The target is a WXG100 family type VII secretion target from Clostridium.

Target sequence: MWGEEGTIKFDYDSVQKAYTTMHKIYDEAAKVLEKLVQDSKNAEEKMKGQYRGAYSDKSEDIFKELKKSIENINKLSKKVEETSKDFLKQDMILADLYGKSE

Starting binder sequence: SEEDDFEALEEIAESLEELIRLVSKAADVIKKIRRRDSSSDRAKFLEEFDEEDFEQLERKARRFFGELREVAEEDDRH

Modelled complex:
């Protein structure tokens, strides 16, 4: 990839802001999910027996799906970060081969 | 008691709404990246985040906990 002749460059600053924001969202979401699971367990302990079994099964399924969604955010954030760093590294290598650029 | 059940369900609903808000915020960031780089292979992995699957999960979670809250509210009025 060459940053010449109006070639569209990879926007390192905007991508860095994006994966930083996604990482912060993951950290916050993981804490909220942990609280949600704890609140759900507390509620389950207080439920009448006829509701408790159905609640436990259904809520566990929902929490597992929510956890998977949050982990996907984390996985994507890391992939965005790695891709951005790989492009920066390649640009530095090309700059060294062809002389100085800015 | 039914009051304890309703209070606990309210706490769950609040936490669920916060989580949905956070994931929706991440989806917005992903959409912005996709729009800027939609013709590039370097952003193609962002298609792994399926917004439709998350929206279905959101509706499922809201329906389940919302129905429990409605039952608890009806019992509290009686």
């Amino acid at each position: 990839m060459w940053g010449e002749e109006g070639t569209i460059k990879f926007d390192y600053d905007s991508v860095q802001k994006a994966y930083t924001t996604m990482h912060k969202i993951y950290d916050e979401a993981a804490k909220v999910l942990e609280k949600l699971v704890q609140d759900s367990k507390n509620a389950e302990e207080k439920m009448k027996g006829q509701y408790r079994g159905a609640y436990s099964d259904k809520s566990e399924d929902i929490f597992k799906e929510l956890k998977k969604s949050i982990e996907n955010i984390n996985k994507l954030s890391k992939k965005v970060e790695e891709t951005s760093k790989d492009f920066l590294k390649q640009d530095m290598i090309l700059a060294d081969l062809y002389g100085k650029s800015e | 008691s039914e009051e304890d059940d309703f209070e606990a369900l309210e706490e769950i609903a609040e936490s669920l709404e916060e989580l949905i808000r956070l994931v929706s915020k991440a989806a917005d960031v992903i959409k912005k990246i996709r729009r800027r780089d939609s013709s590039s292979d370097r952003a193609k992995f962002l298609e792994e985040f399926d917004e439709e699957d998350f929206e279905q999960l959101e509706r499922k979670a809201r329906r389940f906990f919302g129905e429990l809250r409605e039952v608890a509210e009806e019992d509290d009025r009686h």

Every structure and every verdict on binding here comes from a computed prediction, not a measurement.

## Step 1: L19A

Binder Leu19, in helix 1, rests against target Ala29, Leu66 and Ile70. Trimming it to alanine is predicted to be helpful, and this variant becomes the incumbent. Ala19 keeps only target Leu66, but binder Leu16 now reaches target Leu36 and Ile62, and binder Lys60 pairs with target Asp61. The smaller side chain may let the helices settle together better.

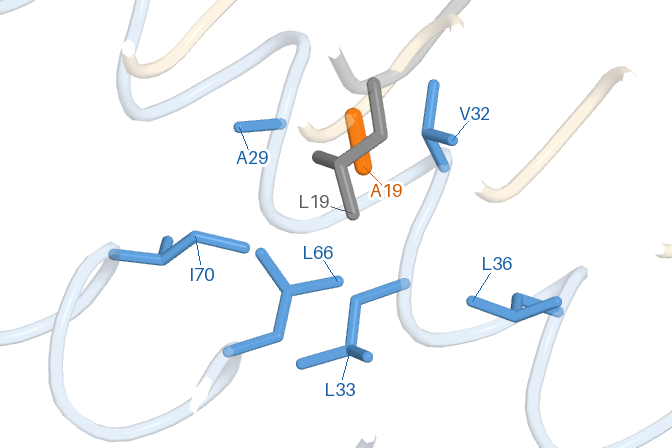
L19A beside target Ala29, Leu66 and Ile70, with the old side chain gray, the new one orange and target residues blue. Throughout, dashed lines are the polar contacts of just the one model drawn; the text goes by what most predictions agree on, which may be fewer bonds.

## Step 2: L9Q and R42S

Binder Leu9 (helix 1) grazes target Met47 and Tyr55, while binder Arg42 (helix 2) lies against target Phe87 and forms a salt bridge with Asp91. The pair is predicted to be harmful. Gln9 hydrogen-bonds to target Tyr51, but Ser42 only brushes target Thr83. Losing the arginine's contacts plausibly outweighs the gain, though neither substitution is tested alone.

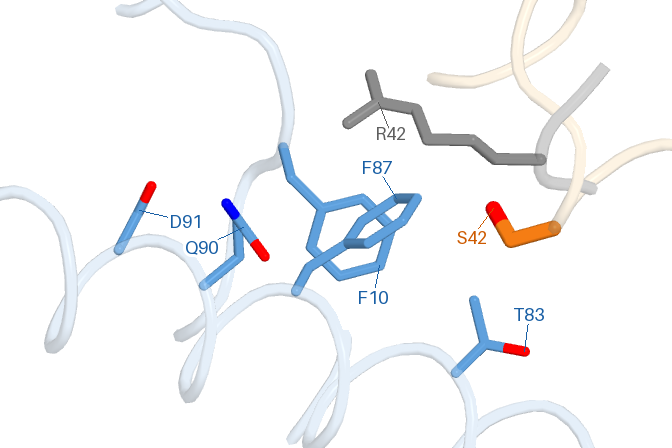
R42S near target Thr83, Phe87 and Asp91.

## Step 3: F49Y

Phe49, in a binder loop, covers target Leu76. Adding a hydroxyl is predicted to be harmful. Tyr49 keeps that contact, while binder Lys60 loses target Asp61 and Ile62. A polar group may sit poorly at this hydrophobic spot and nudge the pose.

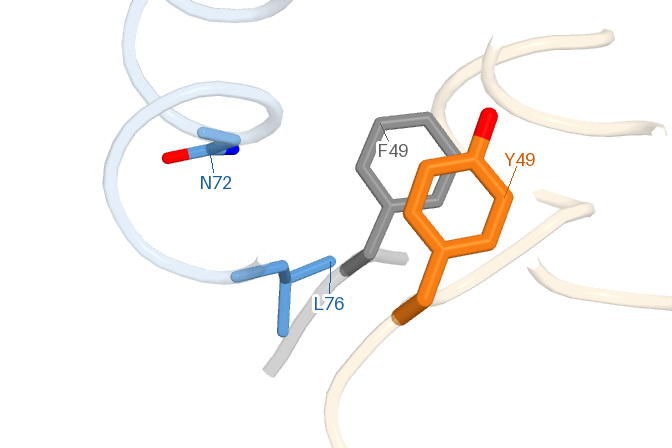
F49Y with target Asn72 and Leu76.

## Step 4: V29Y and K60H

Binder Val29 (helix 1) touches target Ala18 and Met22. Binder Lys60 (helix 3) leans on target Ile62 and bridges to Asp61 and Glu65. Together the substitutions are predicted to be harmful. Tyr29 trades target Met22 for Thr21 and Ile25, and the shorter, mostly neutral His60 loses the salt bridges. Either change could be responsible.

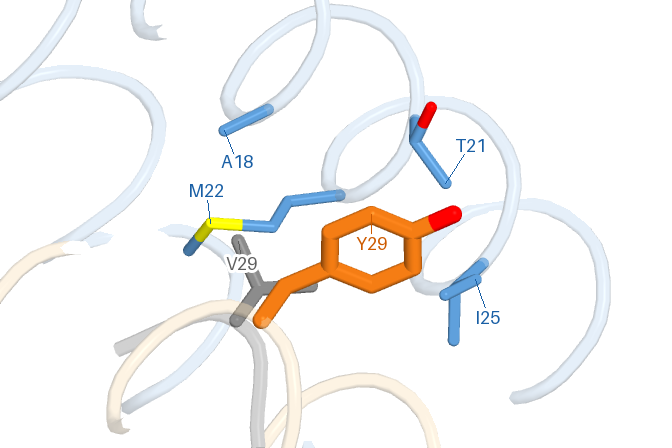
V29Y among target Ala18, Thr21, Met22 and Ile25.

## Step 5: R42A and D75E

Binder Arg42 engages target Phe87 and Asp91, and binder Asp75 (helix 3) skims target Tyr51. This combination is predicted to be harmful. Ala42 meets target Phe10 instead, and Glu75 finds no steady partner. As in step 2, removing the arginine is a likely but unisolated cause.

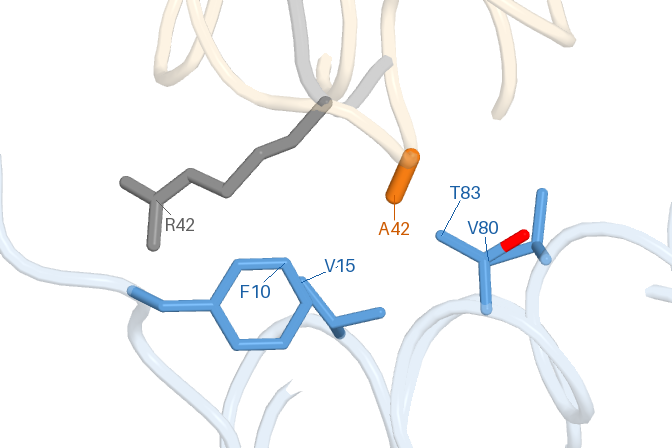
R42A near target Phe10 and Thr83, with the old binder laid onto the new pose.

## Step 6: L16F

Binder Leu16, in helix 1, sits against target Leu36 and Ile62. Phenylalanine is predicted to be harmless but no improvement, so leucine stays. The ring additionally reaches target Phe63 and Leu66, while binder Lys60 loses target Asp61 and Ile62. Gains and losses may cancel.

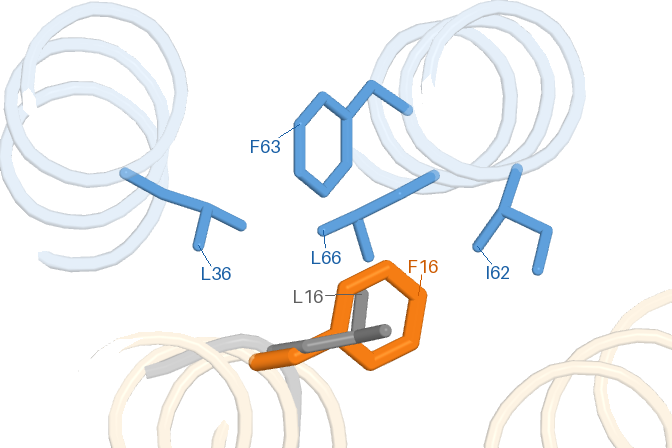
L16F among target Leu36, Ile62, Phe63 and Leu66.

## Step 7: D5E

Binder Asp5, early in helix 1, has only glancing contact with target Lys46. Lengthening it is predicted to be helpful, and D5E joins L19A in the incumbent. Glu5 lightly touches target Met47 and Tyr51, and binder Ala8 gains target Ala43. These small changes explain little, though glutamate's greater helix propensity may contribute.

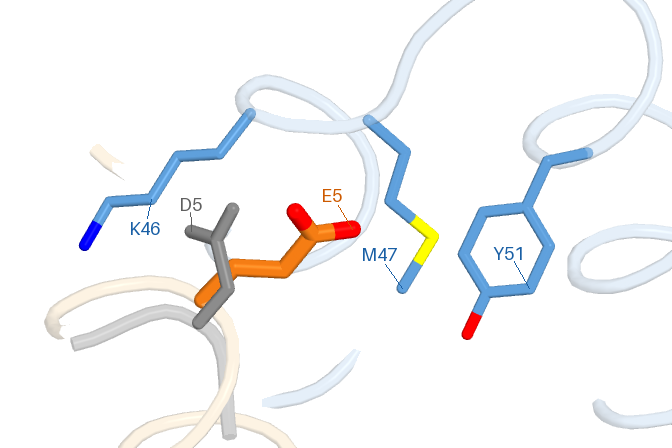
D5E beside target Lys46, Met47 and Tyr51.

## Step 8: L22H

Binder Leu22, in helix 1, lies across target Glu28 and Ala29. Histidine here is predicted to be harmful. It keeps the same neighbors, but contacts shift elsewhere: binder Ile12 loses target Leu36, and target Ile73 passes from binder Val23 to Phe54. The polar ring may disturb how helix 1 is seated.

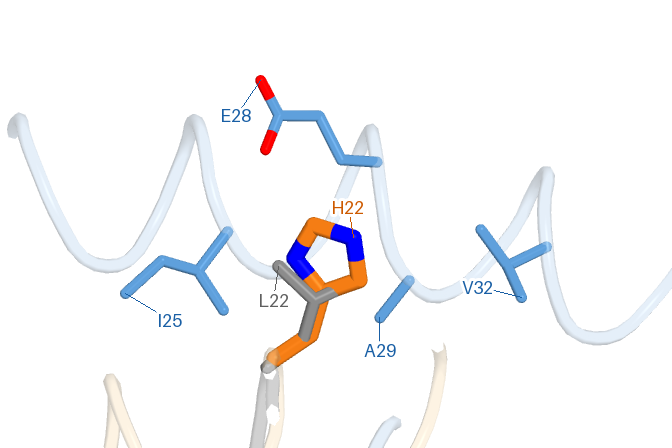
L22H against target Glu28 and Ala29.

## Step 9: A8Y and E11R

In helix 1, binder Ala8 touches target Ala43, and binder Glu11 sits near the like charge of target Asp39. The pair is predicted to be harmless, leaving the incumbent in place. Tyr8 spreads over target Asp39, Asn42, Ala43 and Lys46. Arg11 bridges to target Asp39 but also approaches the positive Lys35, which may offset the benefit.

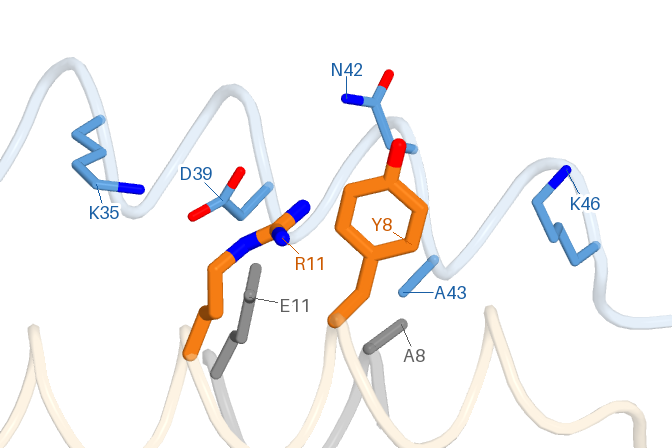
A8Y and E11R with target Lys35, Asp39, Asn42, Ala43 and Lys46.

## Step 10: I12Y

Binder Ile12, in helix 1, nestles against target Leu36, Asp39 and Ser40. Tyrosine is predicted to be neutral and is not kept. It retains those contacts and adds target Tyr55 and a hydrogen bond to Ser59. The cost of burying a hydroxyl may consume what that bond provides.

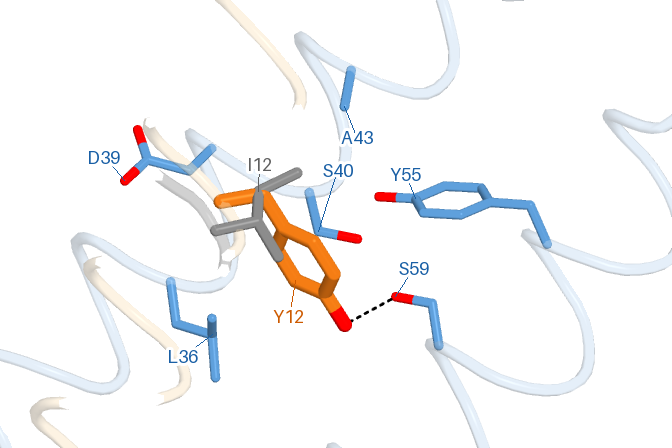
I12Y among target Leu36, Asp39, Ser40, Tyr55 and Ser59.

## Step 11: S15T and K60I

Binder Ser15 (helix 1) touches target Leu36, and binder Lys60 at this point bridges only to target Glu65. The substitutions are predicted to be harmless, and the incumbent stands. Thr15 keeps target Leu36, while Ile60 exchanges the salt bridge for contact with target Ile62. Hydrophobic packing may compensate for the lost charge pair.

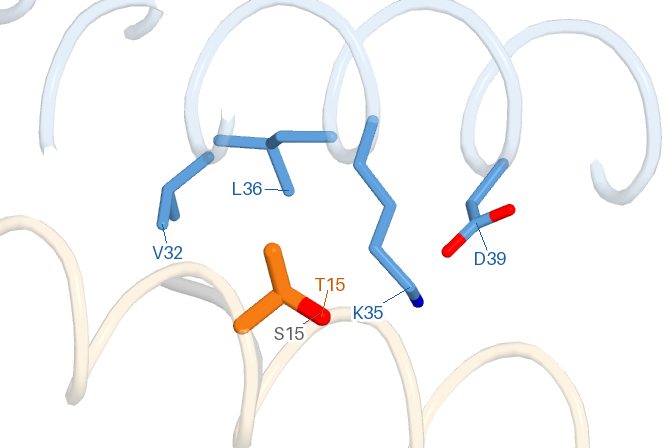
S15T near target Val32, Lys35 and Leu36.

## Step 12: S15E and E48S

Binder Ser15 adjoins target Leu36, and binder Glu48 (helix 2) pairs with target Lys79. The predicted effect is neutral, so neither substitution carries forward. Glu15 bridges to target Lys35 but comes close to the negative Asp39, and Ser48 gives up target Lys79. The electrostatic changes may roughly balance.

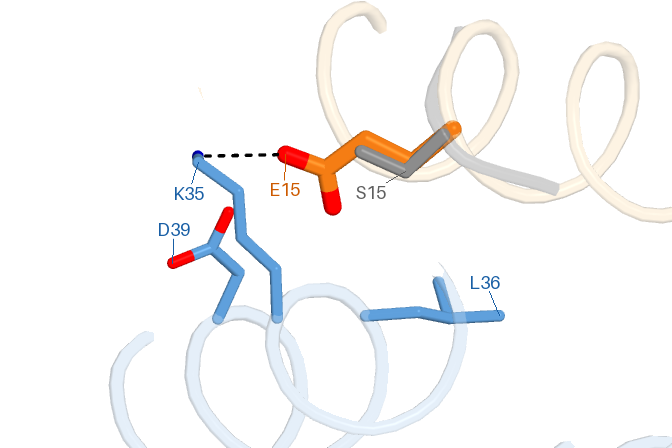
S15E with target Lys35, Leu36 and Asp39.

## Step 13: L16E

In the incumbent, binder Leu16 contacts target Leu36. Glutamate is predicted to be severely harmful. The complex can no longer be modelled reliably, so there are no new contacts to inspect. Since phenylalanine is tolerated here, the likely problem is a charge placed in hydrophobic surroundings.

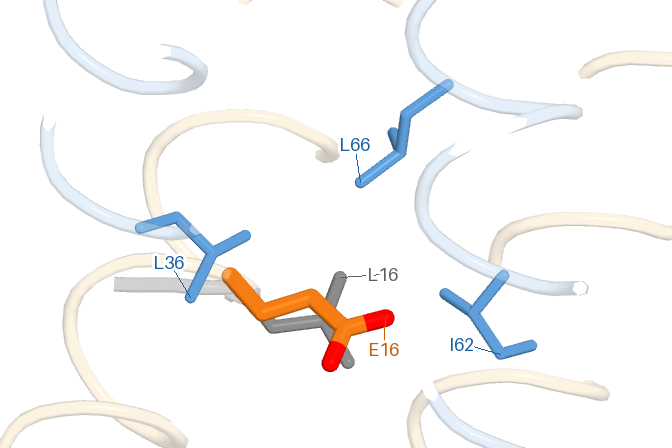
L16E with target Leu36, Ile62 and Leu66.

## Step 14: E5I

Binder Glu5 makes faint contact with target Met47 and Tyr51. Swapping in isoleucine is predicted to be very harmful. Ile5 rests against target Lys46, and the contacts do not explain so large a drop. Both acids fare better, so negative charge near that lysine may matter.

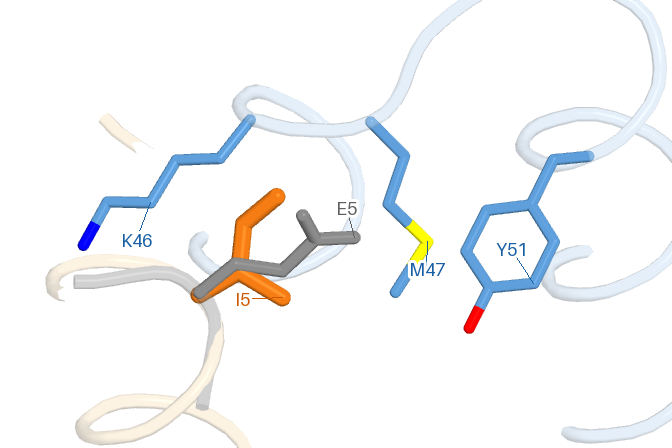
E5I beside target Lys46, Met47 and Tyr51.

## Step 15: L9I and A19K

Binder Leu9 brushes target Met47, Tyr51 and Tyr55, and binder Ala19 touches target Leu66. The pair is predicted to be strongly harmful, and no trustworthy arrangement of the complex emerges. A long, charged lysine at a hydrophobic site that prefers alanine to leucine is the main suspect, although L9I may contribute.

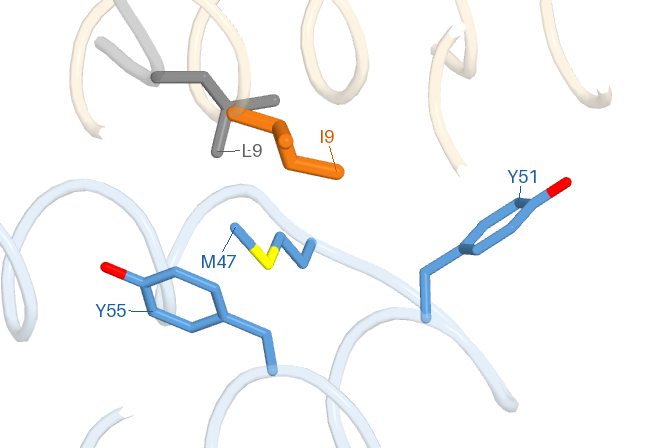
L9I with target Met47, Tyr51 and Tyr55.

## Step 16: L22N and K60R

Binder Leu22 covers target Glu28 and Ala29, while binder Lys60 pairs with target Glu65. Changing both is predicted to be very harmful. Asn22 retains only target Ala29, and Arg60 loses the salt bridge despite keeping the charge. Step 8 suggests that position 22 dislikes polar residues, but the blame cannot be divided here.

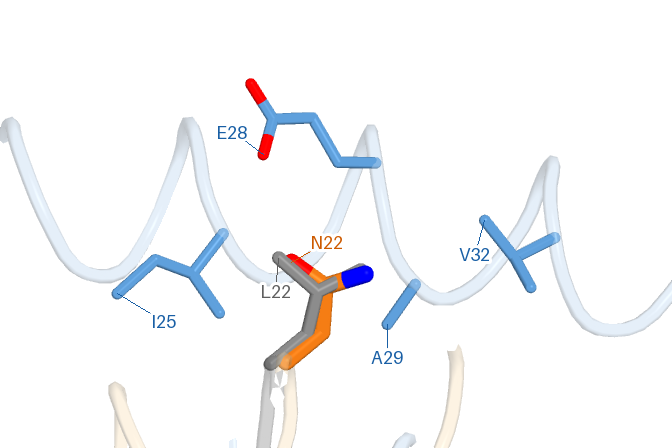
L22N near target Ile25, Glu28, Ala29 and Val32.

## Step 17: E11R and I33L

Binder Glu11 faces the negative target Asp39, and binder Ile33, late in helix 1, touches target Ala18. These substitutions are predicted to be helpful, and both enter the incumbent. Arg11 turns the repulsion into a salt bridge, without the close approach to target Lys35 seen in step 9. Leu33 keeps target Ala18 and adds Val80. Both look favorable, but neither is isolated.

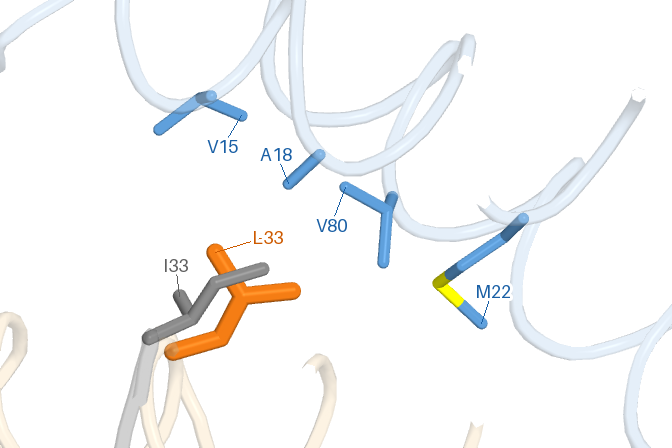
I33L among target Val15, Ala18, Met22 and Val80.

## Step 18: A8Y and A26E

Binder Ala8 touches target Ala43 and Lys46, and binder Ala26 (helix 1) fits against target Ile25 and Ile73. The combination is predicted to be severely harmful. Tyr8 adds target Asn42, and Glu26 lies among target Met22, Ile25 and Ile73. Because Tyr8 is tolerated alongside Arg11 in step 9, the carboxylate in this nonpolar patch is the likelier cause.

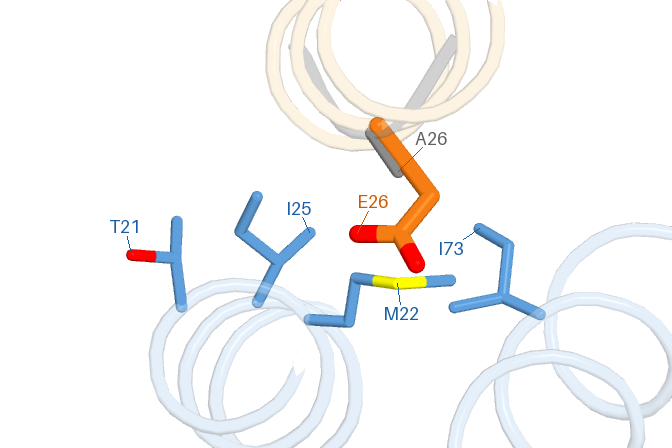
A26E among target Thr21, Met22, Ile25 and Ile73.

## The resulting design

The best design is the incumbent from step 17, carrying D5E, E11R, L19A and I33L. Its predicted interface is confident and far better than that of the starting binder.

Final sequence: SEEDEFEALERIAESLEEAIRLVSKAADVIKKLRRRDSSSDRAKFLEEFDEEDFEQLERKARRFFGELREVAEEDDRH

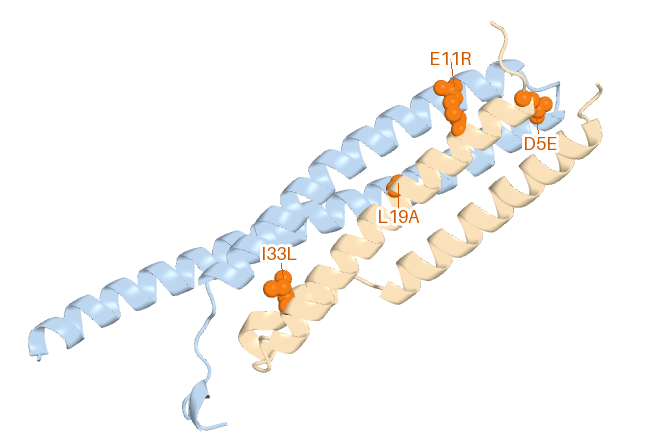
The whole final complex, with the target pale blue, the binder pale orange and side chains that differ from the start as orange spheres.

## What the target wants

The predictions favor a long, largely hydrophobic face laid along the target's helices. On binder helix 1, Ile12 and Leu16 meet target Leu36, Leu22 covers target Glu28 and Ala29, and Val29 and Leu33 gather around target Ala18. Binder positions 19 and 26 do best with alanine among the residues tried, while 12 and 16 accept aromatics without benefit. Binder Phe49 covers target Leu76 and is preferred to tyrosine. On helix 3, binder Leu57, Phe64, Phe65 and Leu68 line the patch around target Tyr55 and Ile62, though no step tests them.

Around that face, the predictions favor complementary polar groups. Binder Arg11 pairs with target Asp39, and binder Glu5 hydrogen-bonds to target Tyr51 in the final model. Binder Arg42, beside target Phe87, seems worth keeping. The salt bridges from binder Glu48 and Lys60 look more negotiable, since each disappears in a harmless pair.

The designs predicted to fare worst put charge at binder positions 16, 19 or 26, asparagine at 22, or isoleucine at 5, although only the substitutions at 16 and 5 are tested alone. Extra contacts from a bulkier side chain do not reliably improve predicted binding, so match the size and polarity of each site first.